Antibody substitutions against the surface of LSm6

The surface covered by this antibody Fv runs from a helix across several strands of U6 snRNA-associated Sm-like protein LSm6, from Basidiomycota. It mixes nonpolar side chains, charged groups and exposed backbone. All structures and binding outcomes described here are computed predictions, and none comes from an experiment.

Target sequence: MSSPEPQGEPQPVSGSPSEFLRNIVGKRVKVRIGSGVDYTGLLTCLDGYMNVALEQAEEWAGEVKTAAYGDCFLRGNNVLYISALEDL

Starting design: VH: EVQLVESGGGLVQPGGSLRLSCAASGFDFDDSYMHWVRQAPGKGLEWVARILIKIGDTRYADSVKGRFTISADTSKNTAYLQMNSLRAEDTAVYYCARQPLFPEDPDEEYWYWGQGTLVTVSS VL: DIQMTQSPSSLSASVGDRVTITCRASQDLNELSAELMAWYQQKPGKAPKLLIYWLSTLESGVPSRFSGSGSGTDFTLTISSLQPEDFATYYCQQSSNGLRTFGQGTKVEIK

Structure prediction before any mutation:
């Protein structure tokens, strides 16, 4: 039996999923919903049920902007994922 | 425990200035919208301004734009409302309020109000 | 510029009554912005208290007799069975273009 593998390295807490979400509130994001539509905007609220509030929101079908919504709310049950637009 | 304590209200002449403070504790100040909402005596609520603390983004009601400035000092966990060129119509109780950006706990309150501070603009 | 008009301005009701308060927006709110509607309760000499946000979500500690609904220009707060502690003034609030607008309020009084 080889020697035990080294104990896991220290990792920044900011790498966890919860820490990622905490770090992207207040930043520009893309939100994908179940229909395959994307919403981009300033992420101004994100709760534990993935309910999302955006400011300056725009709707996208693929690479085509299809609407400007301004302030909007996306119900969490429709949200597939959230990704940062900054540093993509 | 969440606390918001407004201060800086008082009597001021028309054309004068005041700075209101909202000292905050019991939550992550950077994870907040901070709002000012006012209520003239015997009247309804009027939203005044808000700041998104993390990025410093501000918005103002048309009635105060150009005269009032909302700001924050994250080192003191305090939001401010600088009120210039005051008018009799600005007489009101001024409330600050907090709205979290990342309310992960379902029991976390979505909107907390302070107790208010009275501003009287009178000659 | 969106204005919110509440009706009625005041009403008298008895404990146990069903109470309905409406807010009308001066123009249609788009579907996703309408979901940001909120309702507040205020008693004399006190700061307001949030009841409902995101159109129909109850704030923590708010009794289930309160409910909110609506779309387009018309939004409703319902109290299914009025209690003695519900005598207060109620305000709606919409969010649009980074701005917030309150209705003028509805005072609910005991009959």
């Amino acid at each position: 039996m080889s020697s035990p593998e080294p104990q896991g390295e220290p990792q920044p807490v900011s790498g966890s999923p919860s820490e990622f979400l905490r770090n992207i509130v207040g930043k520009r994001v893309k939100v994908r919903i179940g229909s395959g539509v994307d919403y981009t905007g300033l992420l101004t609220c994100l709760d534990g049920y993935m309910n999302v509030a955006l400011e300056q929101a725009e709707e996208w079908a693929g690479e085509v902007k299809t609407a400007a919504y301004g302030d909007c709310f996306l119900r969490g049950n429709n949200v597939l994922y959230i990704s940062a637009l900054e540093d993509l | 425990e969440v606390q918001l304590v407004e201060s800086g209200g008082g009597l001021v002449q028309p054309g004068g200035s005041l700075r209101l403070s909202c000292a905050a504790s019991g939550f992550d100040f950077d994870d907040s919208y901070m709002h000012w909402v006012r209520q003239a005596p015997g009247k309804g609520l009027e939203w005044v301004a808000r700041i998104l603390i993390k990025i410093g983004d501000t918005r103002y009601a048309d009635s105060v734009k150009g005269r009032f400035t909302i700001s924050a000092d994250t080192s003191k966990n305090t939001a401010y409302l600088q009120m210039n060129s005051l008018r009799a119509e600005d007489t009101a109780v001024y409330y600050c309020a907090r709205q979290p950006l990342f309310p992960e706990d379902p029991d976390e309150e979505y909107w907390y109000w302070g107790q208010g501070t009275l501003v009287t603009v009178s000659s | 510029d969106i204005q919110m008009t509440q009706s009625p301005s005041s009403l008298s009701a008895s404990v146990g009554d069903r109470v309905t308060i409406t807010c009308r927006a001066s123009q249609d709110l788009n579907e996703l912005s309408a979901e940001l509607m909120a309702w507040y309760q205020q008693k004399p000499g006190k700061a307001p208290k949030l009841l409902i946000y995101w159109l129909s979500t109850l704030e923590s500690g708010v009794p289930s007799r309160f409910s909110g609904s609506g779309s387009g220009t018309d939004f409703t707060l319902t109290i299914s069975s009025l209690q003695p502690e519900d005598f207060a003034t109620y305000y709606c609030q919409q969010s649009s273009n980074g701005l917030r607008t309150f209705g003028q309020g509805t005072k609910v009084e005991i009959k």

Numbering is sequential along each chain and follows no antibody scheme. Binder residues carry the prefix VH or VL, and residues without a prefix belong to the target. At the start, VH covers the helix around Arg22 and the strands around Thr44 and Glu55, while VL lies mainly along Tyr69 to Arg75. Each round modifies the best design so far, the incumbent, and is compared with it. Substitutions carry forward only when the variant ranks better.

1. What does arginine in place of VH Phe102 do? Predicted affinity stays about the same. In CDR-H3, phenylalanine rests against Leu21, Arg22, Val25 and Leu46. Arginine keeps only Arg22 and Val25 and brings its positive charge near Arg22, which loses its salt bridge to VH Glu104. These changes look unfavorable, so the contacts do not explain the even result.

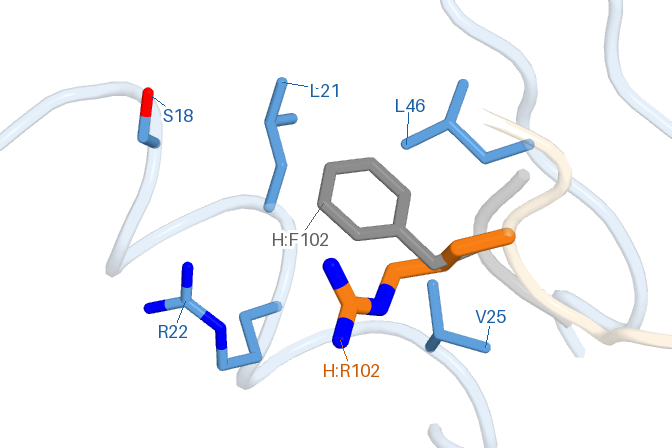
Arginine (orange) in place of VH Phe102 (gray), with target residues including Leu21, Arg22, Val25 and Leu46 in blue. In every panel, a dashed line is a polar contact in that particular model; the description keeps to bonds found in a majority of the models.

2. How does phenylalanine in place of VL Asn30 fare? The variant ranks about level with the incumbent. This CDR-L1 asparagine lies against Tyr69 and hydrogen-bonds to its backbone. Phenylalanine keeps the packing but cannot make the bond, and its larger nonpolar surface may offset that loss.

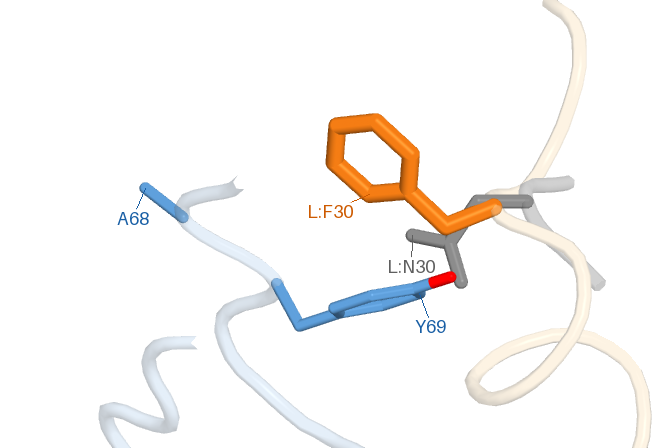
Phenylalanine in place of VL Asn30, with target Ala68 and Tyr69.

3. What follows from phenylalanine in place of both VH Leu101 and VL Leu32? Predicted affinity is lower. In CDR-L1, VL Phe32 keeps the leucine's contacts with Tyr39, Tyr69, Cys72, Leu74 and the Phe73 backbone. In CDR-H3, VH Phe101 adds Leu43 and Cys45 to its neighbors. Nearby, VH Arg59 gains a salt bridge to Glu55, but VH Tyr33 loses its hydrogen bond to Glu55 and VH Lys54 its bond to the Val25 backbone. Extra bulk may shift VH, though this round cannot separate the substitutions.

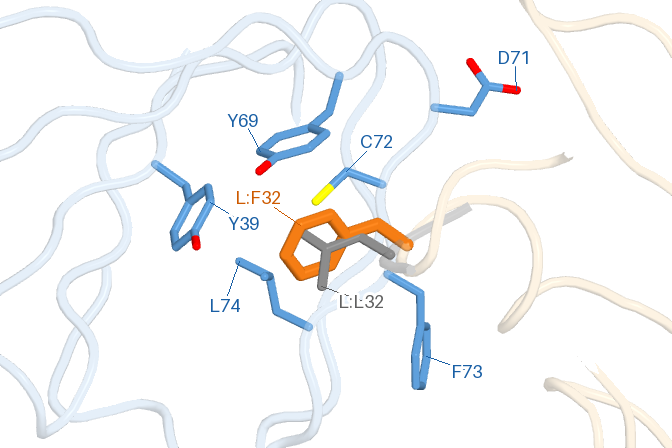
Phenylalanine in place of VL Leu32, with target Tyr39, Tyr69, Cys72, Phe73 and Leu74.

4. What happens with isoleucine in place of VH Leu52? The variant is a better predicted binder and becomes the incumbent. The CDR-H2 leucine sits against Leu42, whereas isoleucine only grazes Leu42, Thr44 and Glu55. VH Tyr33 gains a hydrogen bond to Thr44 and VH Ile55 reaches Gly26, although VL Asn30 loses its bond to Tyr69. The benefit may be indirect, with the β-branched side chain helping to position its neighbors.

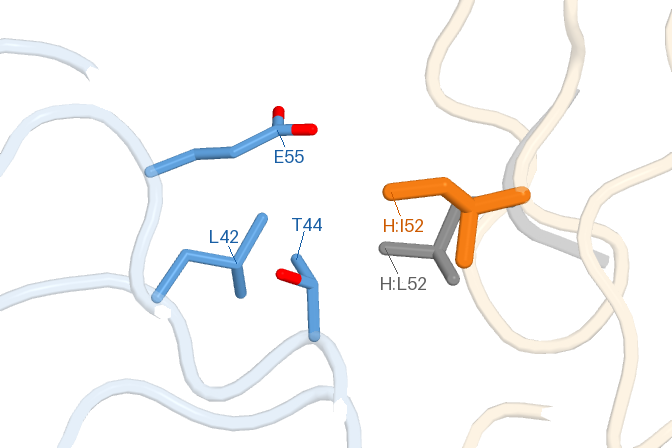
Isoleucine in place of VH Leu52, with target Leu42, Thr44 and Glu55.

5. What comes of asparagine in place of VL Leu55 with isoleucine in place of VL Ser96? Predicted binding is essentially unchanged. The CDR-L2 leucine only brushes Arg75, and asparagine makes no lasting contact. In CDR-L3, serine and isoleucine alike just reach Asp71. Both positions seem too peripheral for these changes to matter.

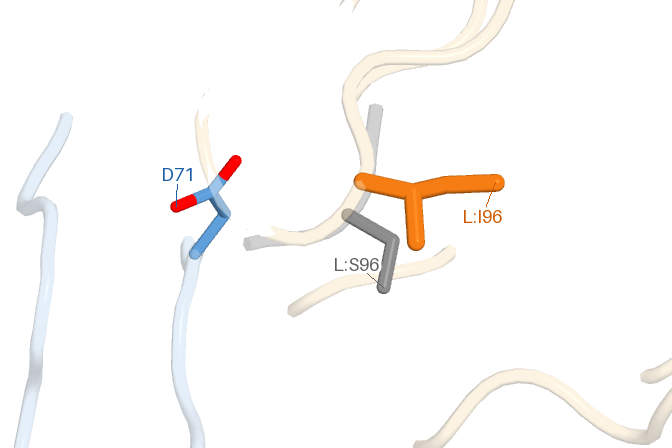
Isoleucine in place of VL Ser96, with target Asp71.

6. How does the design respond to isoleucine in place of VL Leu36 and aspartate in place of VL Ser95? It is predicted to bind more weakly. In CDR-L1, isoleucine keeps the leucine's contacts with Asp71 and Cys72 but loses Phe73. In CDR-L3, aspartate puts a negative charge beside Asp71, which serine hardly touched. Lost packing, charge repulsion or both could be responsible.

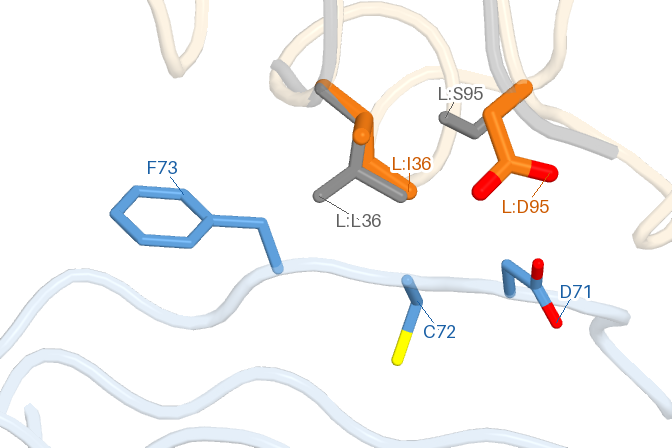
Isoleucine in place of VL Leu36 and aspartate in place of VL Ser95, with target Asp71, Cys72 and Phe73.

7. What is the effect of lysine in place of VH Leu101? It is expected to reduce affinity. Leucine fits against Val25 and Thr44 while its backbone hydrogen-bonds to that of Leu46. Lysine keeps Val25 and the backbone bond but gives up Thr44. Among other shifts, VH Tyr33 loses its bond to Thr44, and VH Lys54 releases the backbone of Arg22 and Val25. A long, charged side chain probably suits this compact site poorly.

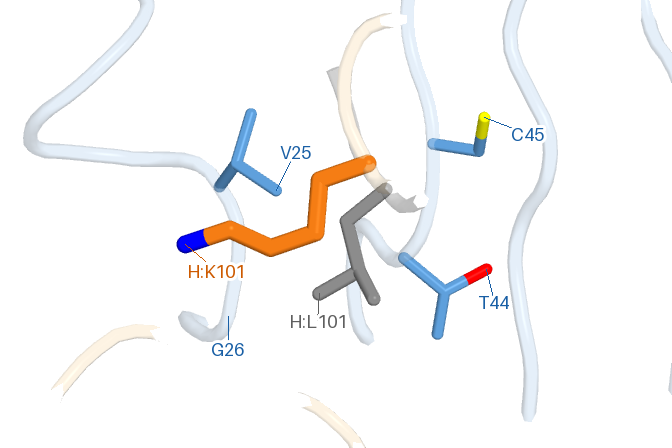
Lysine in place of VH Leu101, with target Val25, Gly26, Thr44 and Cys45.

8. What about valine in place of VH Ile52? This variant ranks worse. Valine is also β-branched but has one carbon fewer, and the light contacts with Leu42, Thr44 and Glu55 disappear. VL Asn30 and VL Ser33 gain bonds to the Tyr69 backbone without making up the difference. Taken with round 4, this suggests that reach matters here as well as branching.

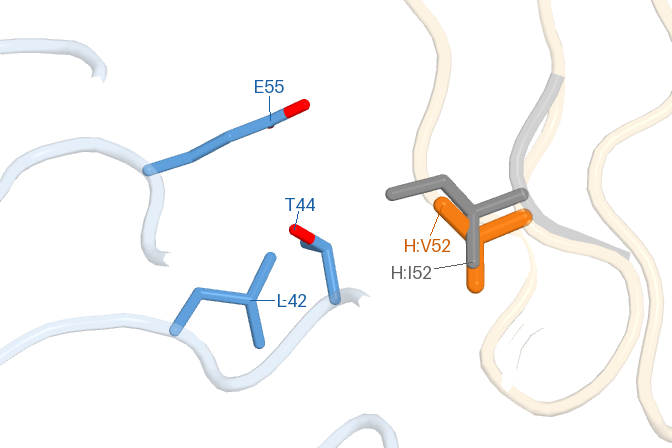
Valine in place of VH Ile52, with target Leu42, Thr44 and Glu55.

9. What do leucine in place of VL Ser33 and alanine in place of VL Leu36 do together? Predicted affinity is far lower. VL Leu33 trades the serine's hydrogen bond to the Asp71 backbone for packing, while alanine falls short of Asp71, Cys72 and Phe73. VL Leu32 also loses Leu74 and its backbone bond to Phe73. Despite a new bond from VL Ser95 to Asp71, the pair appears to loosen CDR-L1, with each substitution's share unknown.

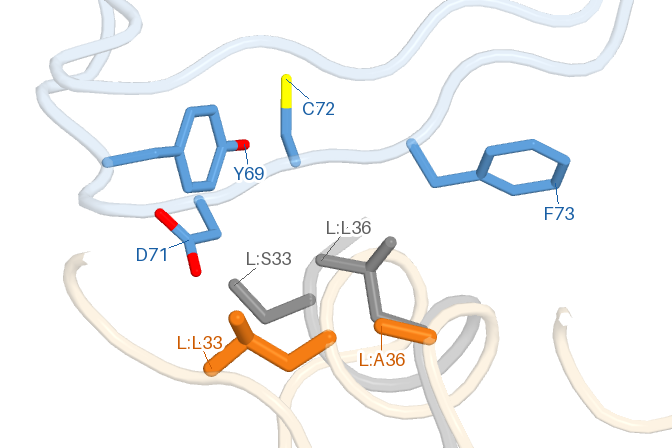
Alanine in place of VL Leu36 and leucine in place of VL Ser33, with target Tyr69, Asp71, Cys72 and Phe73.

10. How does phenylalanine in place of VL Glu35 compare? It makes a poorer predicted binder. This CDR-L1 glutamate lies against Phe73 and forms a salt bridge with Arg75. The ring preserves the Phe73 contact but offers no charge, so the missing salt bridge is the likely cost.

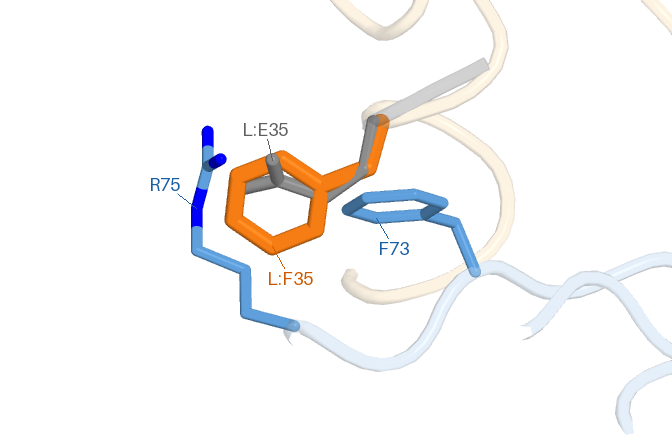
Phenylalanine in place of VL Glu35, with target Phe73 and Arg75.

11. What does phenylalanine in place of VH Leu101 do on its own? The design ranks far worse. Like leucine, phenylalanine meets Val25 and Thr44 and keeps the backbone bond to Leu46, so lost contacts do not explain the drop. The rigid ring may fit with strain. This substitution could also underlie the milder loss in round 3, although that round starts from a different incumbent.

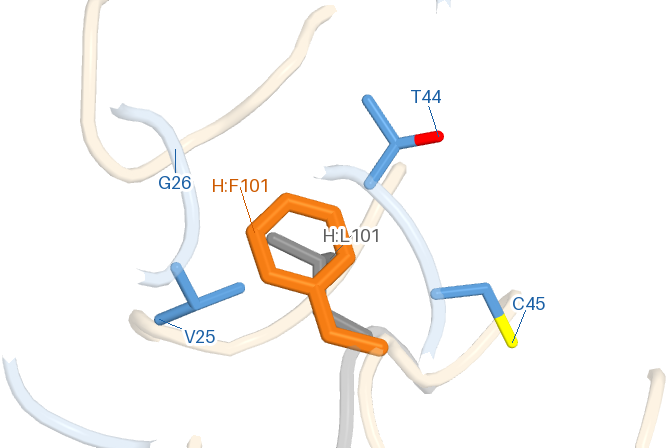
Phenylalanine in place of VH Leu101, with target Val25, Gly26, Thr44 and Cys45.

12. What results from proline in place of VL Glu35? The variant is predicted to bind much more weakly. Both the Arg75 salt bridge and the Phe73 packing vanish. The steeper fall than in round 10 suggests that the packing has value of its own, though proline also restricts the backbone and may distort the loop.

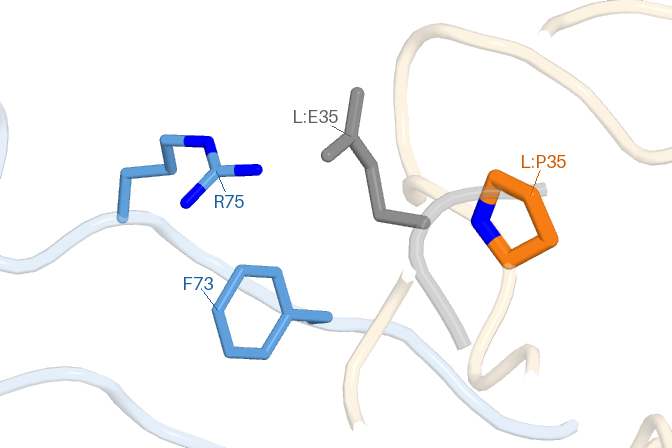
Proline in place of VL Glu35, with target Phe73 and Arg75.

13. How does aspartate in place of VL Trp54 fare? Predicted affinity is much lower. The CDR-L2 tryptophan spreads across Cys45, Asp47, Asn51 and Phe73, and its backbone hydrogen-bonds to Arg75. The variant cannot be placed reliably on the target, so its contacts are unknown. Plausibly, aspartate removes a broad packing surface and is repelled by Asp47.

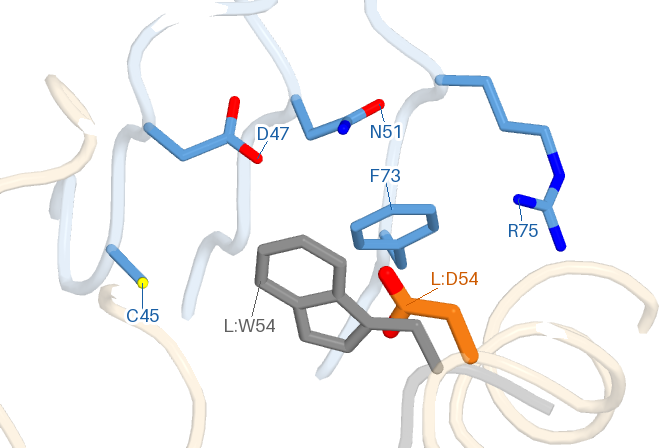
Aspartate in place of VL Trp54, laid onto the incumbent's pose, with target Cys45, Asp47, Asn51, Phe73 and Arg75.

14. What happens with leucine in place of VH Asp31 and isoleucine in place of VH Pro103? The pair is expected to enhance affinity, and both enter the incumbent. In CDR-H1, aspartate has no stable contact, whereas leucine leans on Arg22. In CDR-H3, isoleucine retains the proline's packing against Cys45 and Asp47 and adds backbone bonds to Leu46 and Gly48. Unlike proline, it has a backbone NH to donate. VH Lys54 and VL Asn30 also gain bonds to the backbone of Asn23 and Tyr69, respectively. Either substitution, or both, may supply the benefit.

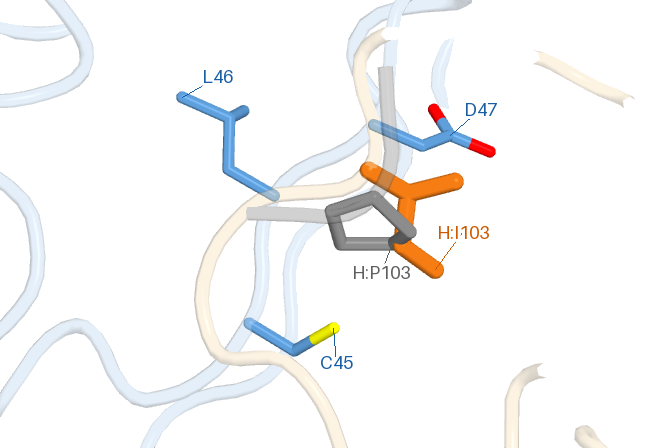
Isoleucine in place of VH Pro103, with target Cys45, Leu46 and Asp47.

15. What is the effect of leucine in place of VH Phe102? Predicted affinity is higher, and this variant takes over as the incumbent. Leucine touches Leu21, Arg22, Val25 and Leu46, just as the ring does, while VH Ile55 loses touch with Gly26. The contacts do not account for the gain, but a smaller aliphatic group may settle more easily between helix and strand.

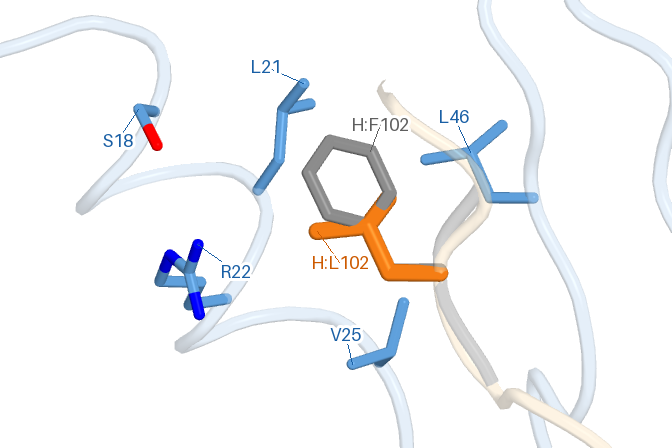
Leucine in place of VH Phe102, with target Leu21, Arg22, Val25 and Leu46.

16. What about threonine in place of VL Ser96? The ranking hardly moves, so serine stays. Serine only skims Asp71, whereas threonine hydrogen-bonds to it through its backbone. A bond at the rim may bring little because it merely replaces one to water.

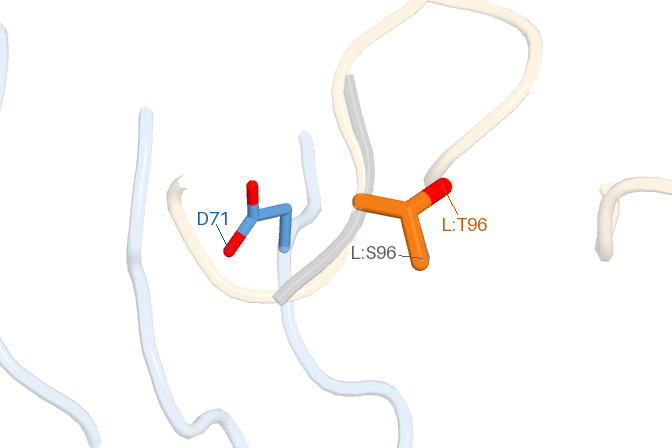
Threonine in place of VL Ser96, with target Asp71.

17. What follows from valine in place of VH Leu101 with phenylalanine in place of VL Ser96? The result is a much poorer predicted binder. Valine keeps Val25 and the Leu46 bond but exchanges Thr44 for Leu43. Neighbors gain packing around Val25 and Gly26, yet VH Tyr33 loses its bonds to Thr44 and Glu55, and VH Lys54 its bond to Asn23. VL Phe96 makes the backbone bond to Asp71 seen with threonine. Valine is therefore the likelier cause, although it is not tested alone.

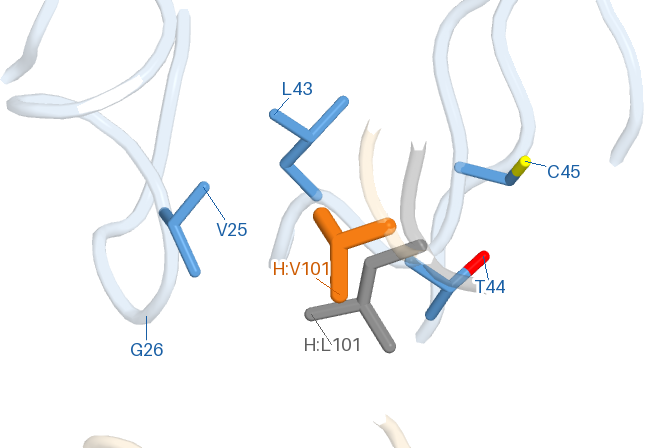
Valine in place of VH Leu101, with target Val25, Leu43, Thr44 and Cys45.

18. How do tryptophan in place of VL Asn30 and leucine in place of VL Trp54 fare? Together they rank worse. VL Trp30 gives up the bond to the Tyr69 backbone but extends its packing to Tyr39 and Cys72. VL Leu54 retains only Phe73, losing Cys45, Asp47, Asn51 and the bond to Arg75. Rounds 2 and 13 point to the removal of VL Trp54 as the main cost, without proving it.

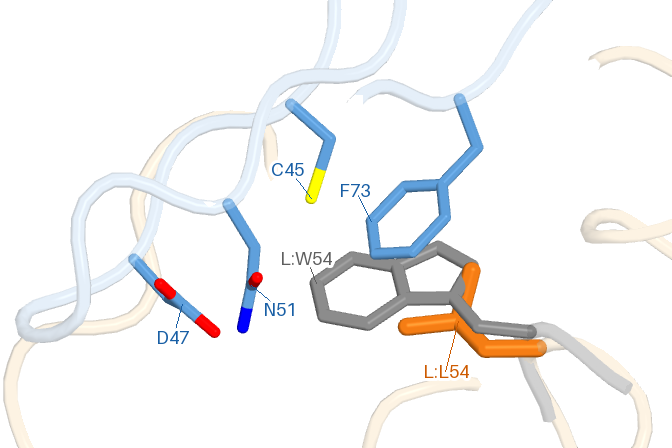
Leucine in place of VL Trp54, with target Cys45, Asp47, Asn51 and Phe73.

The best design overall is the incumbent from round 15. It carries leucine in place of VH Asp31, isoleucine in place of VH Leu52, leucine in place of VH Phe102 and isoleucine in place of VH Pro103, with VL unchanged. It ranks far better than the starting design, and its interface is predicted with confidence.

Final design: VH: EVQLVESGGGLVQPGGSLRLSCAASGFDFDLSYMHWVRQAPGKGLEWVARIIIKIGDTRYADSVKGRFTISADTSKNTAYLQMNSLRAEDTAVYYCARQPLLIEDPDEEYWYWGQGTLVTVSS VL: DIQMTQSPSSLSASVGDRVTITCRASQDLNELSAELMAWYQQKPGKAPKLLIYWLSTLESGVPSRFSGSGSGTDFTLTISSLQPEDFATYYCQQSSNGLRTFGQGTKVEIK

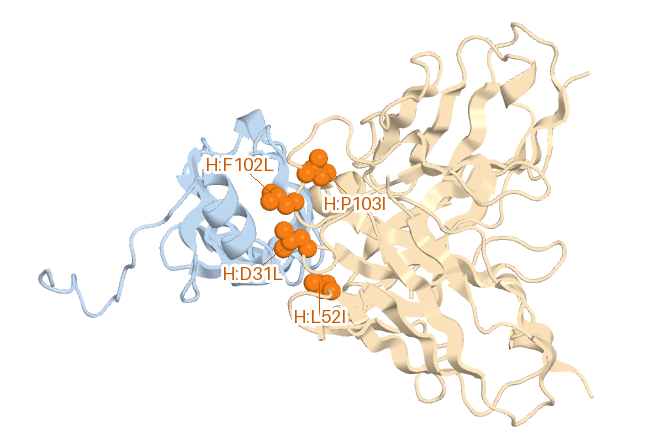
The whole final complex, with the target pale blue, the binder pale orange and side chains that differ from the start as orange spheres.

Against this target, the predictions favor a CDR-H3 with medium-sized aliphatic side chains and a backbone that pairs with Leu46 and Gly48. VH Leu101 fits against Val25 and Thr44, VH Leu102 covers the patch around Leu21, and VH Ile103 lies over Cys45 and Asp47. At VH position 52, isoleucine ranks above both leucine and valine. VH Leu31 adds packing against Arg22, though it is tested only alongside VH Ile103. Around these sit polar contacts whose binder residues are never varied: VH Tyr33 and VH Arg50 with Glu55, VH Lys54 with the backbone near the end of the helix, and VH Glu104 with Ser18 and Arg22.

In VL, the predictions favor preserving the group around Phe73: a broad aromatic ring at VL Trp54, the reach of VL Leu36, the backbone pairing of VL Leu32 and a negative charge at VL Glu35 facing Arg75. VL positions 30, 55 and 96 tolerate some change without predicted gain. The changes to avoid are a ring, a positive charge or probably a shorter side chain at VH position 101, loss of the Phe73 packing or the Arg75 salt bridge, and probably new acidic groups beside Asp47 or Asp71.